The binder covered a patch of the target where a loop, flanked by hydrophobic strand residues, lay beside a short helix and the strand that followed it. The target was an HTH LytTR-type domain-containing protein from Bacillaceae, and the binder was an antibody Fv. Every complex here was modelled, so structures and binding outcomes alike are predictions, not measurements.

The target sequence: MREISGLKKYKFYLVFQGGKELAFETNTDIRTAKREFVNGNIFVTTENKYTINISQLKSLKVKILQ

The starting antibody: VH: EVQLVQSGAEVKKPGSSVKVSCKASGGTFDNLLISWVRQAPGQGLEWMGVILSLVDYTNYAQKFQGRVTITADESTSTAYMELSSLRSEDTAVYYCARFDKDRGGSALGYWGQGTLVTVSS VL: NFMLTQPHSVSESPGKTVTISCTRSSGSIGSQYVQWYQQRPGSAPTTVIYENNKRPSGVPDRFSGSIDSSSNSASLTISGLKTEDEADYYCQSYGNKKPILVFGGGTKLTVL

Predicted structure:
Amino acid sequence: MREISGLKKYKFYLVFQGGKELAFETNTDIRTAKREFVNGNIFVTTENKYTINISQLKSLKVKILQ
Amino acid sequence: EVQLVQSGAEVKKPGSSVKVSCKASGGTFDNLLISWVRQAPGQGLEWMGVILSLVDYTNYAQKFQGRVTITADESTSTAYMELSSLRSEDTAVYYCARFDKDRGGSALGYWGQGTLVTVSS
Amino acid sequence: NFMLTQPHSVSESPGKTVTISCTRSSGSIGSQYVQWYQQRPGSAPTTVIYENNKRPSGVPDRFSGSIDSSSNSASLTISGLKTEDEADYYCQSYGNKKPILVFGGGTKLTVL
């Protein structure tokens, strides 16, 4: 029997101010997840430890993997 | 260089609503992060709330919960603040302000010119 | 929530030094950055100090900011006072749990 562990729910494609890009998979929907607020910036931390400054985003795309 | 231009002064009756606009110019705004701050005559600065438009996030000061609505239209680079059930103590200058993300990001580095809202019978 | 407490007014003579305090009621003053804004009558505020002790371009170096963890306070210090420094000054910081901006009550600086 093969486990399906490690399959994620979302793939995000992020573009930040300044043009830097990040693509990653996670089970956390960063659009609605709990926010943390540090010095005027808004962060989301995913279950797999991506820390995203959503206040610096220029664009966000999501693909549902499951 | 970013500039914030607000809508003009308004005179309102108690019980009505006001909607103030704040248009950002001098750059492309794909994700607006805008705070609204008011100042009653002779009084200090009072933060009302914030919007992060890309993910439709808003947060309001507890004092204004239920009376304030902050929205944005990214296609026109314009934020709006609507305050309902106006009272005479809502007479104030209303500012929009944006974080200066290029120089540390912690300060409200860009302010609109202010919009005087007068609430009188 | 927390409050930032400032003196209502301060005054000092031209050429002298003034310090405006900003005391945080709960949580450490050092946990979030402190900003200072200057506001002249009829104008929007402008930033004179950001991130505790940094000056924006165009702000004279006679303006300085500091943090004192023992008193849980921030300070704006203006040396070599000029009559043009006469204004209202506000400190500002952030809450930890939500994107809450908190302003101090403001300090009227008079230069006599």

Numbering is sequential along each chain. At the start, the light chain covered target Phe37, Asn39 and Gly40, while the heavy chain reached across target Ile54 to Ser59. Each mutant was compared with the parent sequence, the best design up to that point.

## Mutant 1

Light tyrosine 94 to lysine and light proline 99 to valine, both in CDR-L3, sharply decreased predicted affinity. The tyrosine had rested against target Asn39 and Gly40, and the proline against target Phe37. The mutant could not be placed reliably, but a flexible, charged lysine was plausibly a poor substitute for a flat ring.

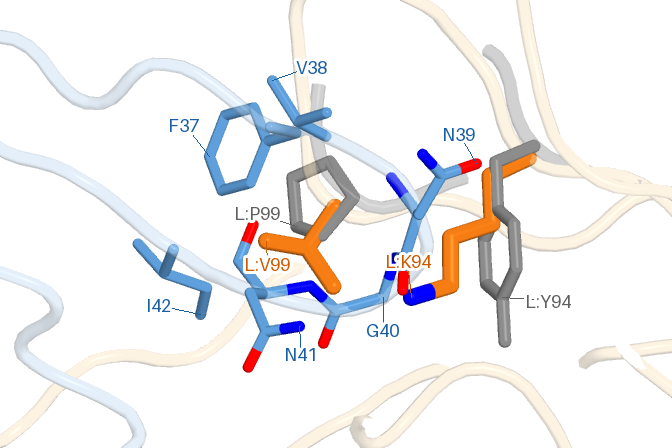
Light tyrosine 94 to lysine and proline 99 to valine, overlaid on the parent's pose near target Phe37, Asn39 and Gly40, with old side chains gray, new ones orange and target residues blue. Here and below, any dashes link polar atoms that lie close in one sampled model; the description keeps to bonds found in a majority of the models.

## Mutant 2

Heavy phenylalanine 99 to glutamine came with light glutamine 32 to leucine and light tyrosine 94 to leucine, and predicted affinity decreased. All three original residues had met the target's Asn39–Gly40 loop, with light Gln32 hydrogen bonding to its backbone. No dependable pose emerged to show which loss mattered.

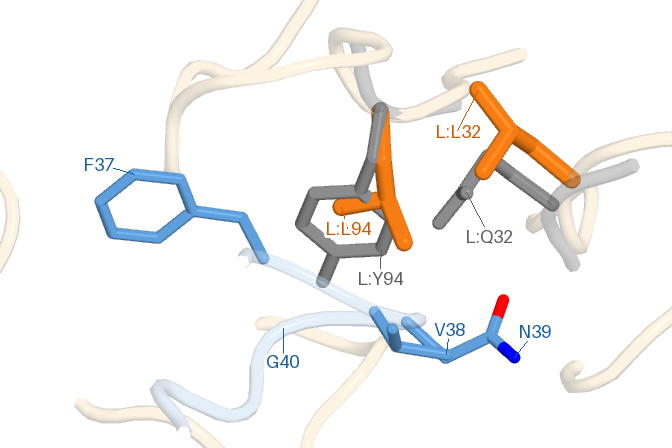
Light tyrosine 94 to leucine and glutamine 32 to leucine, overlaid on the parent's pose near target Asn39 and Gly40.

## Mutant 3

Heavy asparagine 31 to isoleucine, heavy serine 106 to asparagine and light tyrosine 33 to arginine left predicted affinity about unchanged. The latter two swaps preserved hydrogen bonds to target Asn39. Heavy position 31 lost its bonds to the backbone of target Ile54 and Leu57, and heavy Lys101 lost its bond to target Ser55. The contacts did not explain why this cost so little.

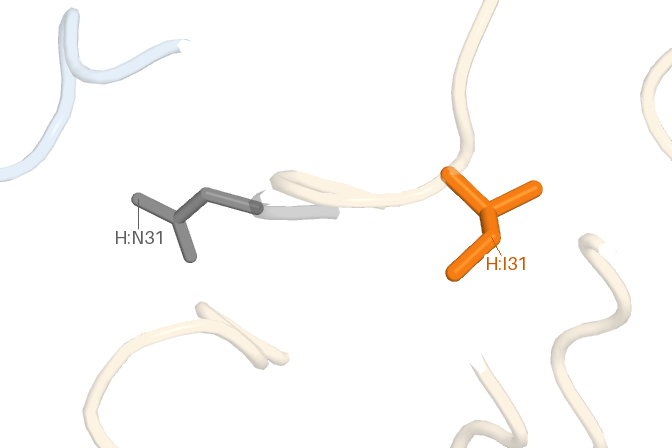
Heavy asparagine 31 to isoleucine, with the parent overlaid on the new pose and no target residue close enough to draw.

## Mutant 4

With heavy asparagine 31 to arginine, leucine 54 to phenylalanine and serine 106 to lysine, predicted affinity decreased. Two small residues that had bonded to target backbone became long and charged, and a leucine against target Leu57 and Ser59 grew bulkier. Crowding was a possible cause, though the pose was too uncertain to tell.

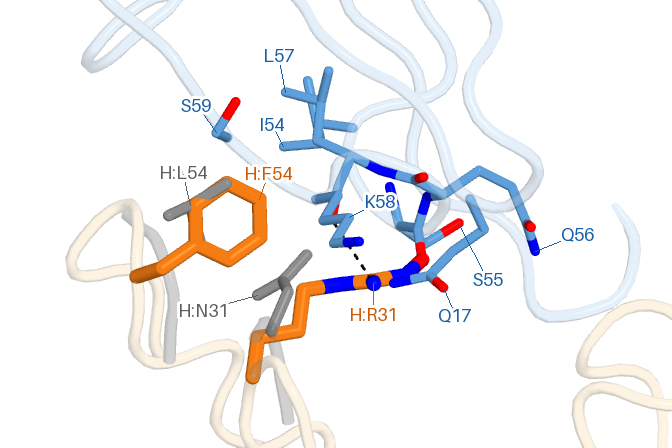
Heavy asparagine 31 to arginine and leucine 54 to phenylalanine, beside target Ile54 through Ser59.

## Mutant 5

Heavy leucine 33 to threonine and heavy tyrosine 57 to arginine decreased predicted affinity. The leucine had touched target Ser55, and the tyrosine had covered target Phe37 and Ile42. No trustworthy pose resulted, but the arginine may have given up that packing while bringing positive charge near target Arg35.

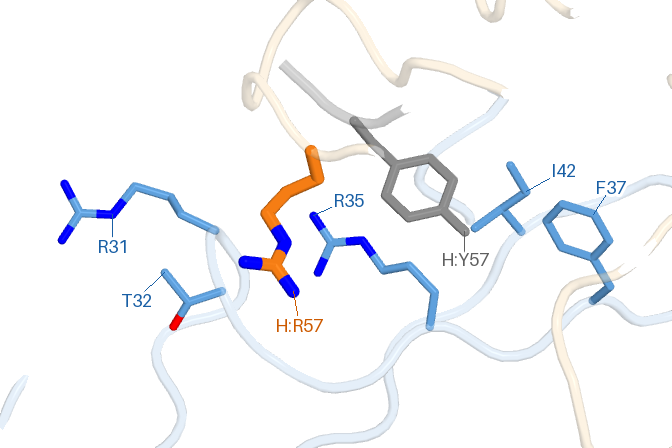
Heavy tyrosine 57 to arginine, near target Arg35, Phe37 and Ile42.

## Mutant 6

Heavy lysine 101 to glycine, paired with light proline 99 to methionine, greatly increased predicted affinity. In CDR-H3, the glycine gave up a hydrogen bond to target Ser55 and only grazed target Gln56. Light Met99 kept the contact with target Phe37 and also reached target Gly40, while the backbone of heavy Val55 gained a bond to target Arg35.

Methionine's pliable side chain may have fitted better, or removing the lysine may have let the antibody settle. Both swaps entered the parent sequence.

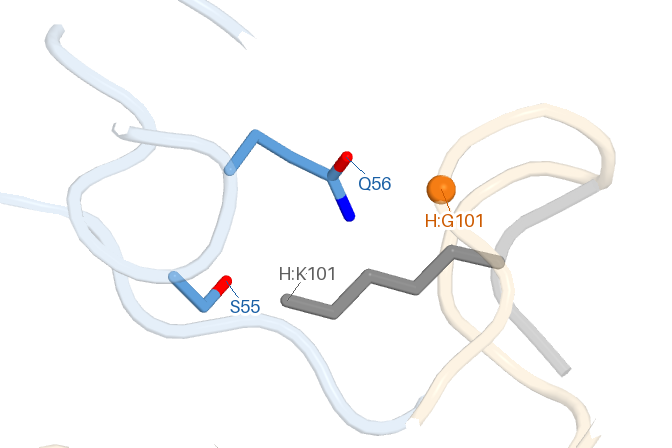
Heavy lysine 101 to glycine, beside target Ser55 and Gln56.

## Mutant 7

In CDR-H1, heavy aspartate 30 to lysine and heavy leucine 33 to valine decreased predicted affinity. Heavy positions 28 and 30 both lost their packing against target Lys58, while the valine, like the leucine, only brushed target Ser55. Heavy Leu52 shifted from target Ile54 to Ile42. Neither swap could be blamed alone.

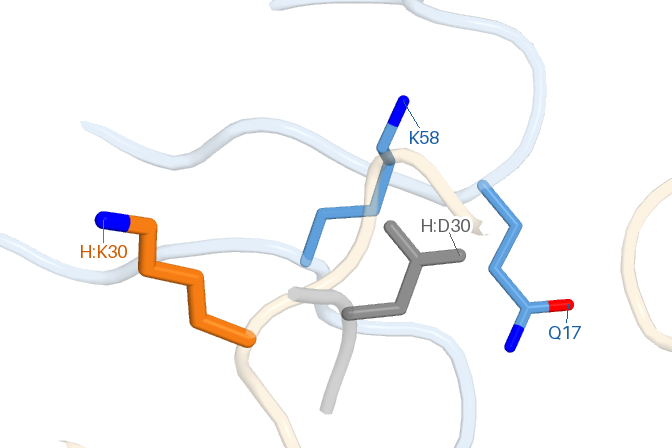
Heavy aspartate 30 to lysine, near target Gln17 and Lys58.

## Mutant 8

Heavy aspartate 30 to lysine returned, now with heavy valine 55 to phenylalanine and alanine 107 to valine, and predicted affinity increased. Heavy Val55, in CDR-H2, had offered a backbone bond to target Arg35. The phenylalanine instead nestled against target Arg31, Ile54, Leu57 and Leu60, a largely hydrophobic surface suited to a ring.

Heavy Lys30 only skimmed target Lys58 and heavy Val107 made no lasting contact, so the ring was the likeliest contributor. All three swaps were carried forward.

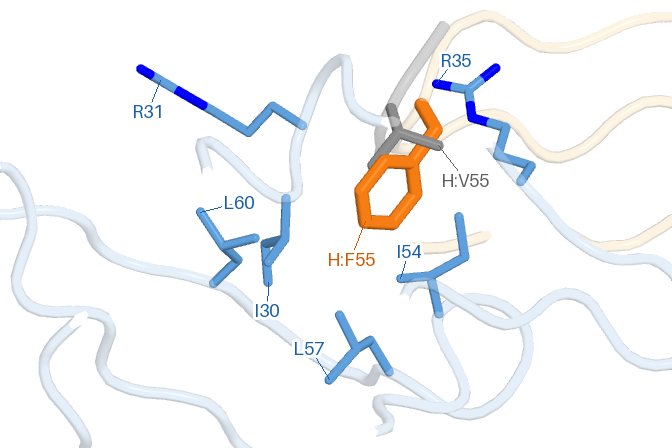
Heavy valine 55 to phenylalanine, among target Arg31, Ile54, Leu57 and Leu60.

## Mutant 9

Light serine 31 to histidine and light tyrosine 94 to glutamine brought a large decrease in predicted affinity. The serine had scarcely met target Asn39, whereas the tyrosine had lain across target Asn39 and Gly40. Once again, a mutant without that ring had no reliable pose, suggesting that it helped seat the loop.

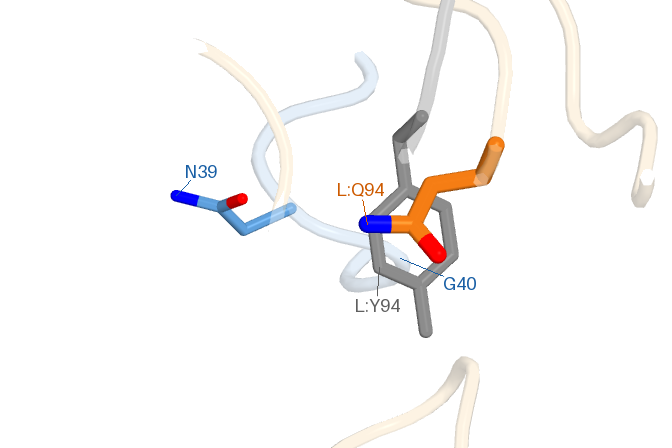
Light tyrosine 94 to glutamine, beside target Asn39 and Gly40.

## Mutant 10

After heavy serine 106 to glutamate and light lysine 98 to leucine, predicted affinity decreased. Light position 98 remained at the fringe of target Phe37. Heavy position 106, however, lost its bond to the backbone of target Asn39, and heavy Gly104 lost one to target Asn41. Glutamate cannot donate a hydrogen bond as serine does, which may have loosened CDR-H3.

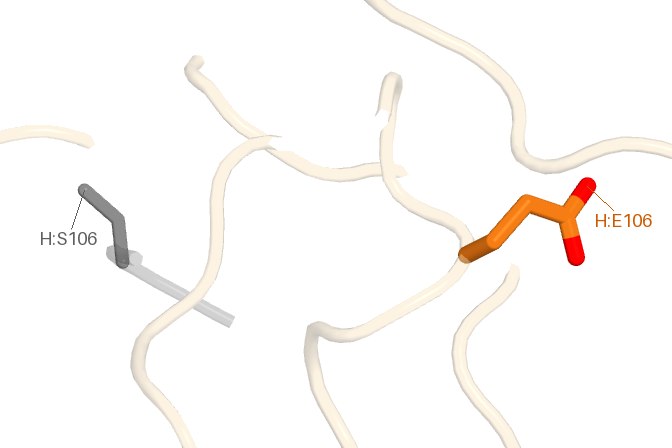
Heavy serine 106 to glutamate, with the parent overlaid on the new pose and no target residue near enough to show.

## Mutant 11

Heavy leucine 54 to isoleucine, heavy serine 106 to histidine and light methionine 99 to phenylalanine together decreased predicted affinity. The isoleucine leaned on target Ser59, and the phenylalanine added target Ile42 to its neighbours. The histidine bonded to target Asn41 in place of the Asn39 backbone. That exchange may have been costly, but the contacts gave no clear cause.

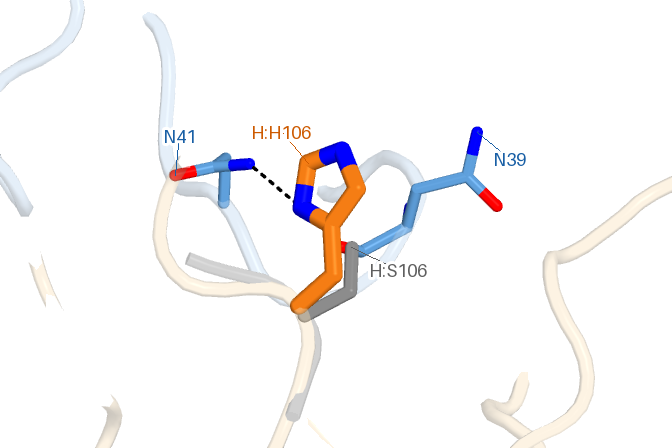
Heavy serine 106 to histidine, near target Asn39 and Asn41.

## Mutant 12

Light glutamine 32 to leucine joined light methionine 99 to phenylalanine, and predicted affinity decreased steeply. Leucine could not keep the hydrogen bond to target Asn39. The phenylalanine again reached target Ile42, while heavy Tyr57 lost its own contact there, so the rigid ring may have competed with a neighbour for space.

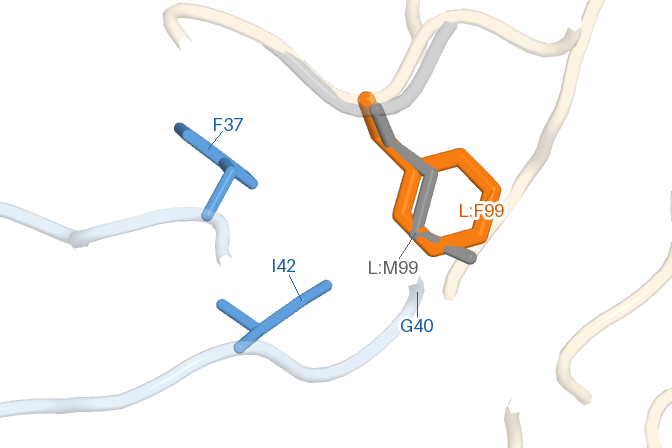
Light methionine 99 to phenylalanine, beside target Phe37, Gly40 and Ile42.

## Mutant 13

Heavy phenylalanine 29 to serine and heavy tyrosine 57 to glutamate increased predicted affinity. Heavy position 57 traded packing against target Phe37 and Ile42 for a salt bridge with target Arg35. The serine made glancing contact with target Gln17, Leu57 and Lys58, and heavy Leu54 settled back against target Leu57.

Charge pairing was an attractive explanation, and it fitted the earlier decrease with arginine at heavy 57, though neither swap was tested alone. Both joined the parent sequence.

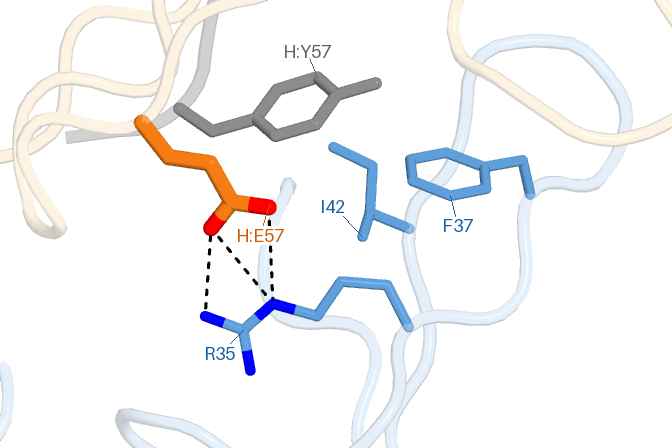
Heavy tyrosine 57 to glutamate, near target Arg35, Phe37 and Ile42.

## Mutant 14

Three heavy swaps, leucine 33 to lysine, leucine 54 to arginine and glycine 101 to aspartate, greatly decreased predicted affinity. The arginine bonded to the backbone of target Lys58, and the aspartate met target Gln56. But heavy Asn31 lost its bond to target Leu57, heavy Leu52 left target Ile54, and heavy Phe55 left target Arg31. The new charges formed no salt bridges with the target and probably disturbed the existing fit.

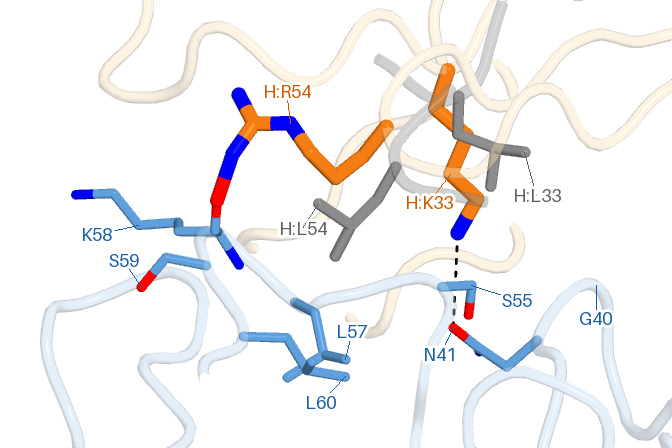
Heavy leucine 54 to arginine and leucine 33 to lysine, near target Asn41, Ser55 and Lys58.

## Mutant 15

Two reversions, heavy serine 29 to phenylalanine and phenylalanine 55 to valine, accompanied heavy leucine 33 to glycine, and predicted affinity decreased sharply. The valine still touched target Ile54 and regained its backbone bond to target Arg35, but no longer reached target Arg31, Leu57 or Leu60. That supported a role for the ring, although the other two positions also lost their faint contacts.

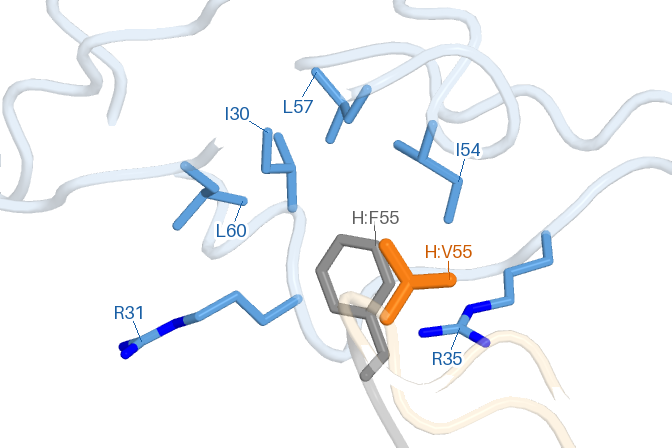
Heavy phenylalanine 55 to valine, among target Arg31, Ile54, Leu57 and Leu60.

## Mutant 16

With heavy glycine 101 to glutamate and light tyrosine 94 to tryptophan, predicted affinity decreased. Tryptophan still covered target Asn39 and Gly40, and glutamate reached target Gln17, so lost contacts were no explanation. The larger ring or the added charge may have been harder to accommodate.

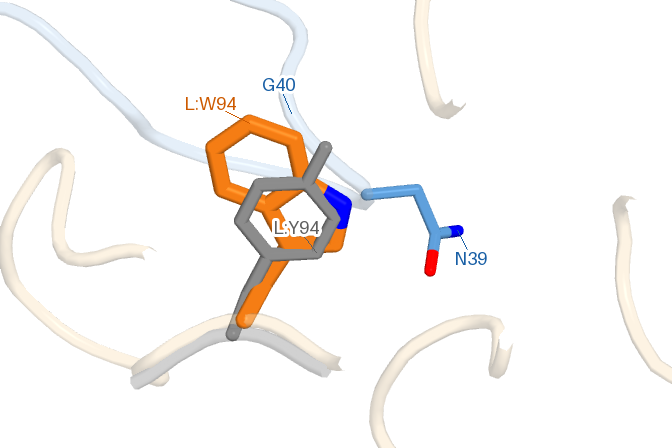
Light tyrosine 94 to tryptophan, beside target Asn39 and Gly40.

## Mutant 17

Heavy asparagine 31 to tryptophan and light lysine 98 to methionine produced a decrease in predicted affinity. The methionine stayed marginal to target Phe37. The tryptophan lay against target Gln17 and Lys58, giving up the bonds to target Ile54 and Leu57, and heavy Leu54 slipped from target Ser59. Since isoleucine had shed the same bonds in mutant 3 without a net cost, bulk may have mattered here.

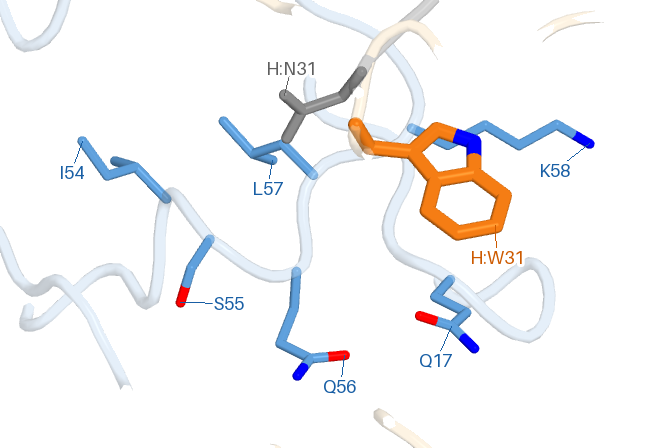
Heavy asparagine 31 to tryptophan, near target Gln17, Ile54, Leu57 and Lys58.

## Mutant 18

Heavy glutamate 57 to aspartate and light glutamine 32 to leucine held predicted affinity roughly level. The shorter acid kept the salt bridge with target Arg35. The leucine lost the bond to target Asn39, perhaps offset by new packing from heavy Leu52 and Ser106. That bond therefore seemed dispensable in this setting, and the parent sequence was retained.

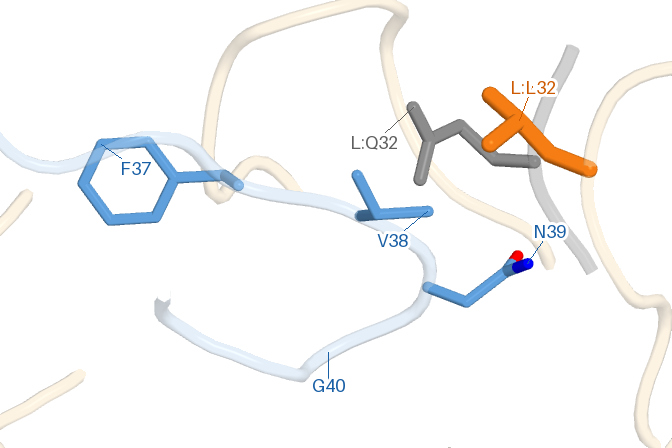
Light glutamine 32 to leucine, near target Phe37 through Gly40.

## The resulting antibody

The best design overall was mutant 13: VH: EVQLVQSGAEVKKPGSSVKVSCKASGGTSKNLLISWVRQAPGQGLEWMGVILSLFDETNYAQKFQGRVTITADESTSTAYMELSSLRSEDTAVYYCARFDGDRGGSVLGYWGQGTLVTVSS VL: NFMLTQPHSVSESPGKTVTISCTRSSGSIGSQYVQWYQQRPGSAPTTVIYENNKRPSGVPDRFSGSIDSSSNSASLTISGLKTEDEADYYCQSYGNKKMILVFGGGTKLTVL

Its predicted affinity was far above that of the start, although the modelled interface was only moderately certain. It had acquired heavy Ser29, Lys30, Phe55, Glu57, Gly101 and Val107, along with light Met99.

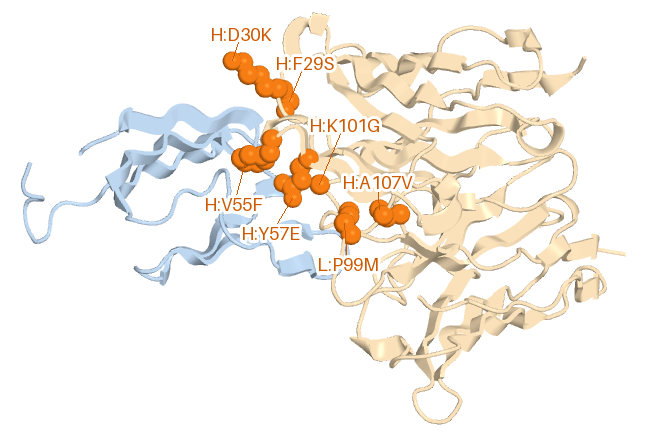
The whole final complex, with the target pale blue, the binder pale orange and side chains that differ from the start as orange spheres.

So what did this target want? Because swaps always came in groups, each preference was an inference. On the heavy side, the predictions favored an aromatic ring at 55 against target Arg31, Ile54, Leu57 and Leu60, and an acid at 57 facing target Arg35. Around these, they favored leucines at heavy 52 and 54, glycine at heavy 101, and compact hydrogen bond donors at heavy 31 and 106 for the target's exposed backbone.

On the light side, they favored tyrosine at 94 over target Asn39 and Gly40, and flexible methionine at 99 against target Phe37. Light Gln32 and Tyr33 also held target Asn39, but each could be replaced in at least one combination.

The predictions argued against replacing light Tyr94 or heavy Leu33, against phenylalanine at light 99, and against large or charged residues at heavy 31, 54 and 106. Extra contacts alone were a poor guide, since several mutants gained them while predicted affinity decreased.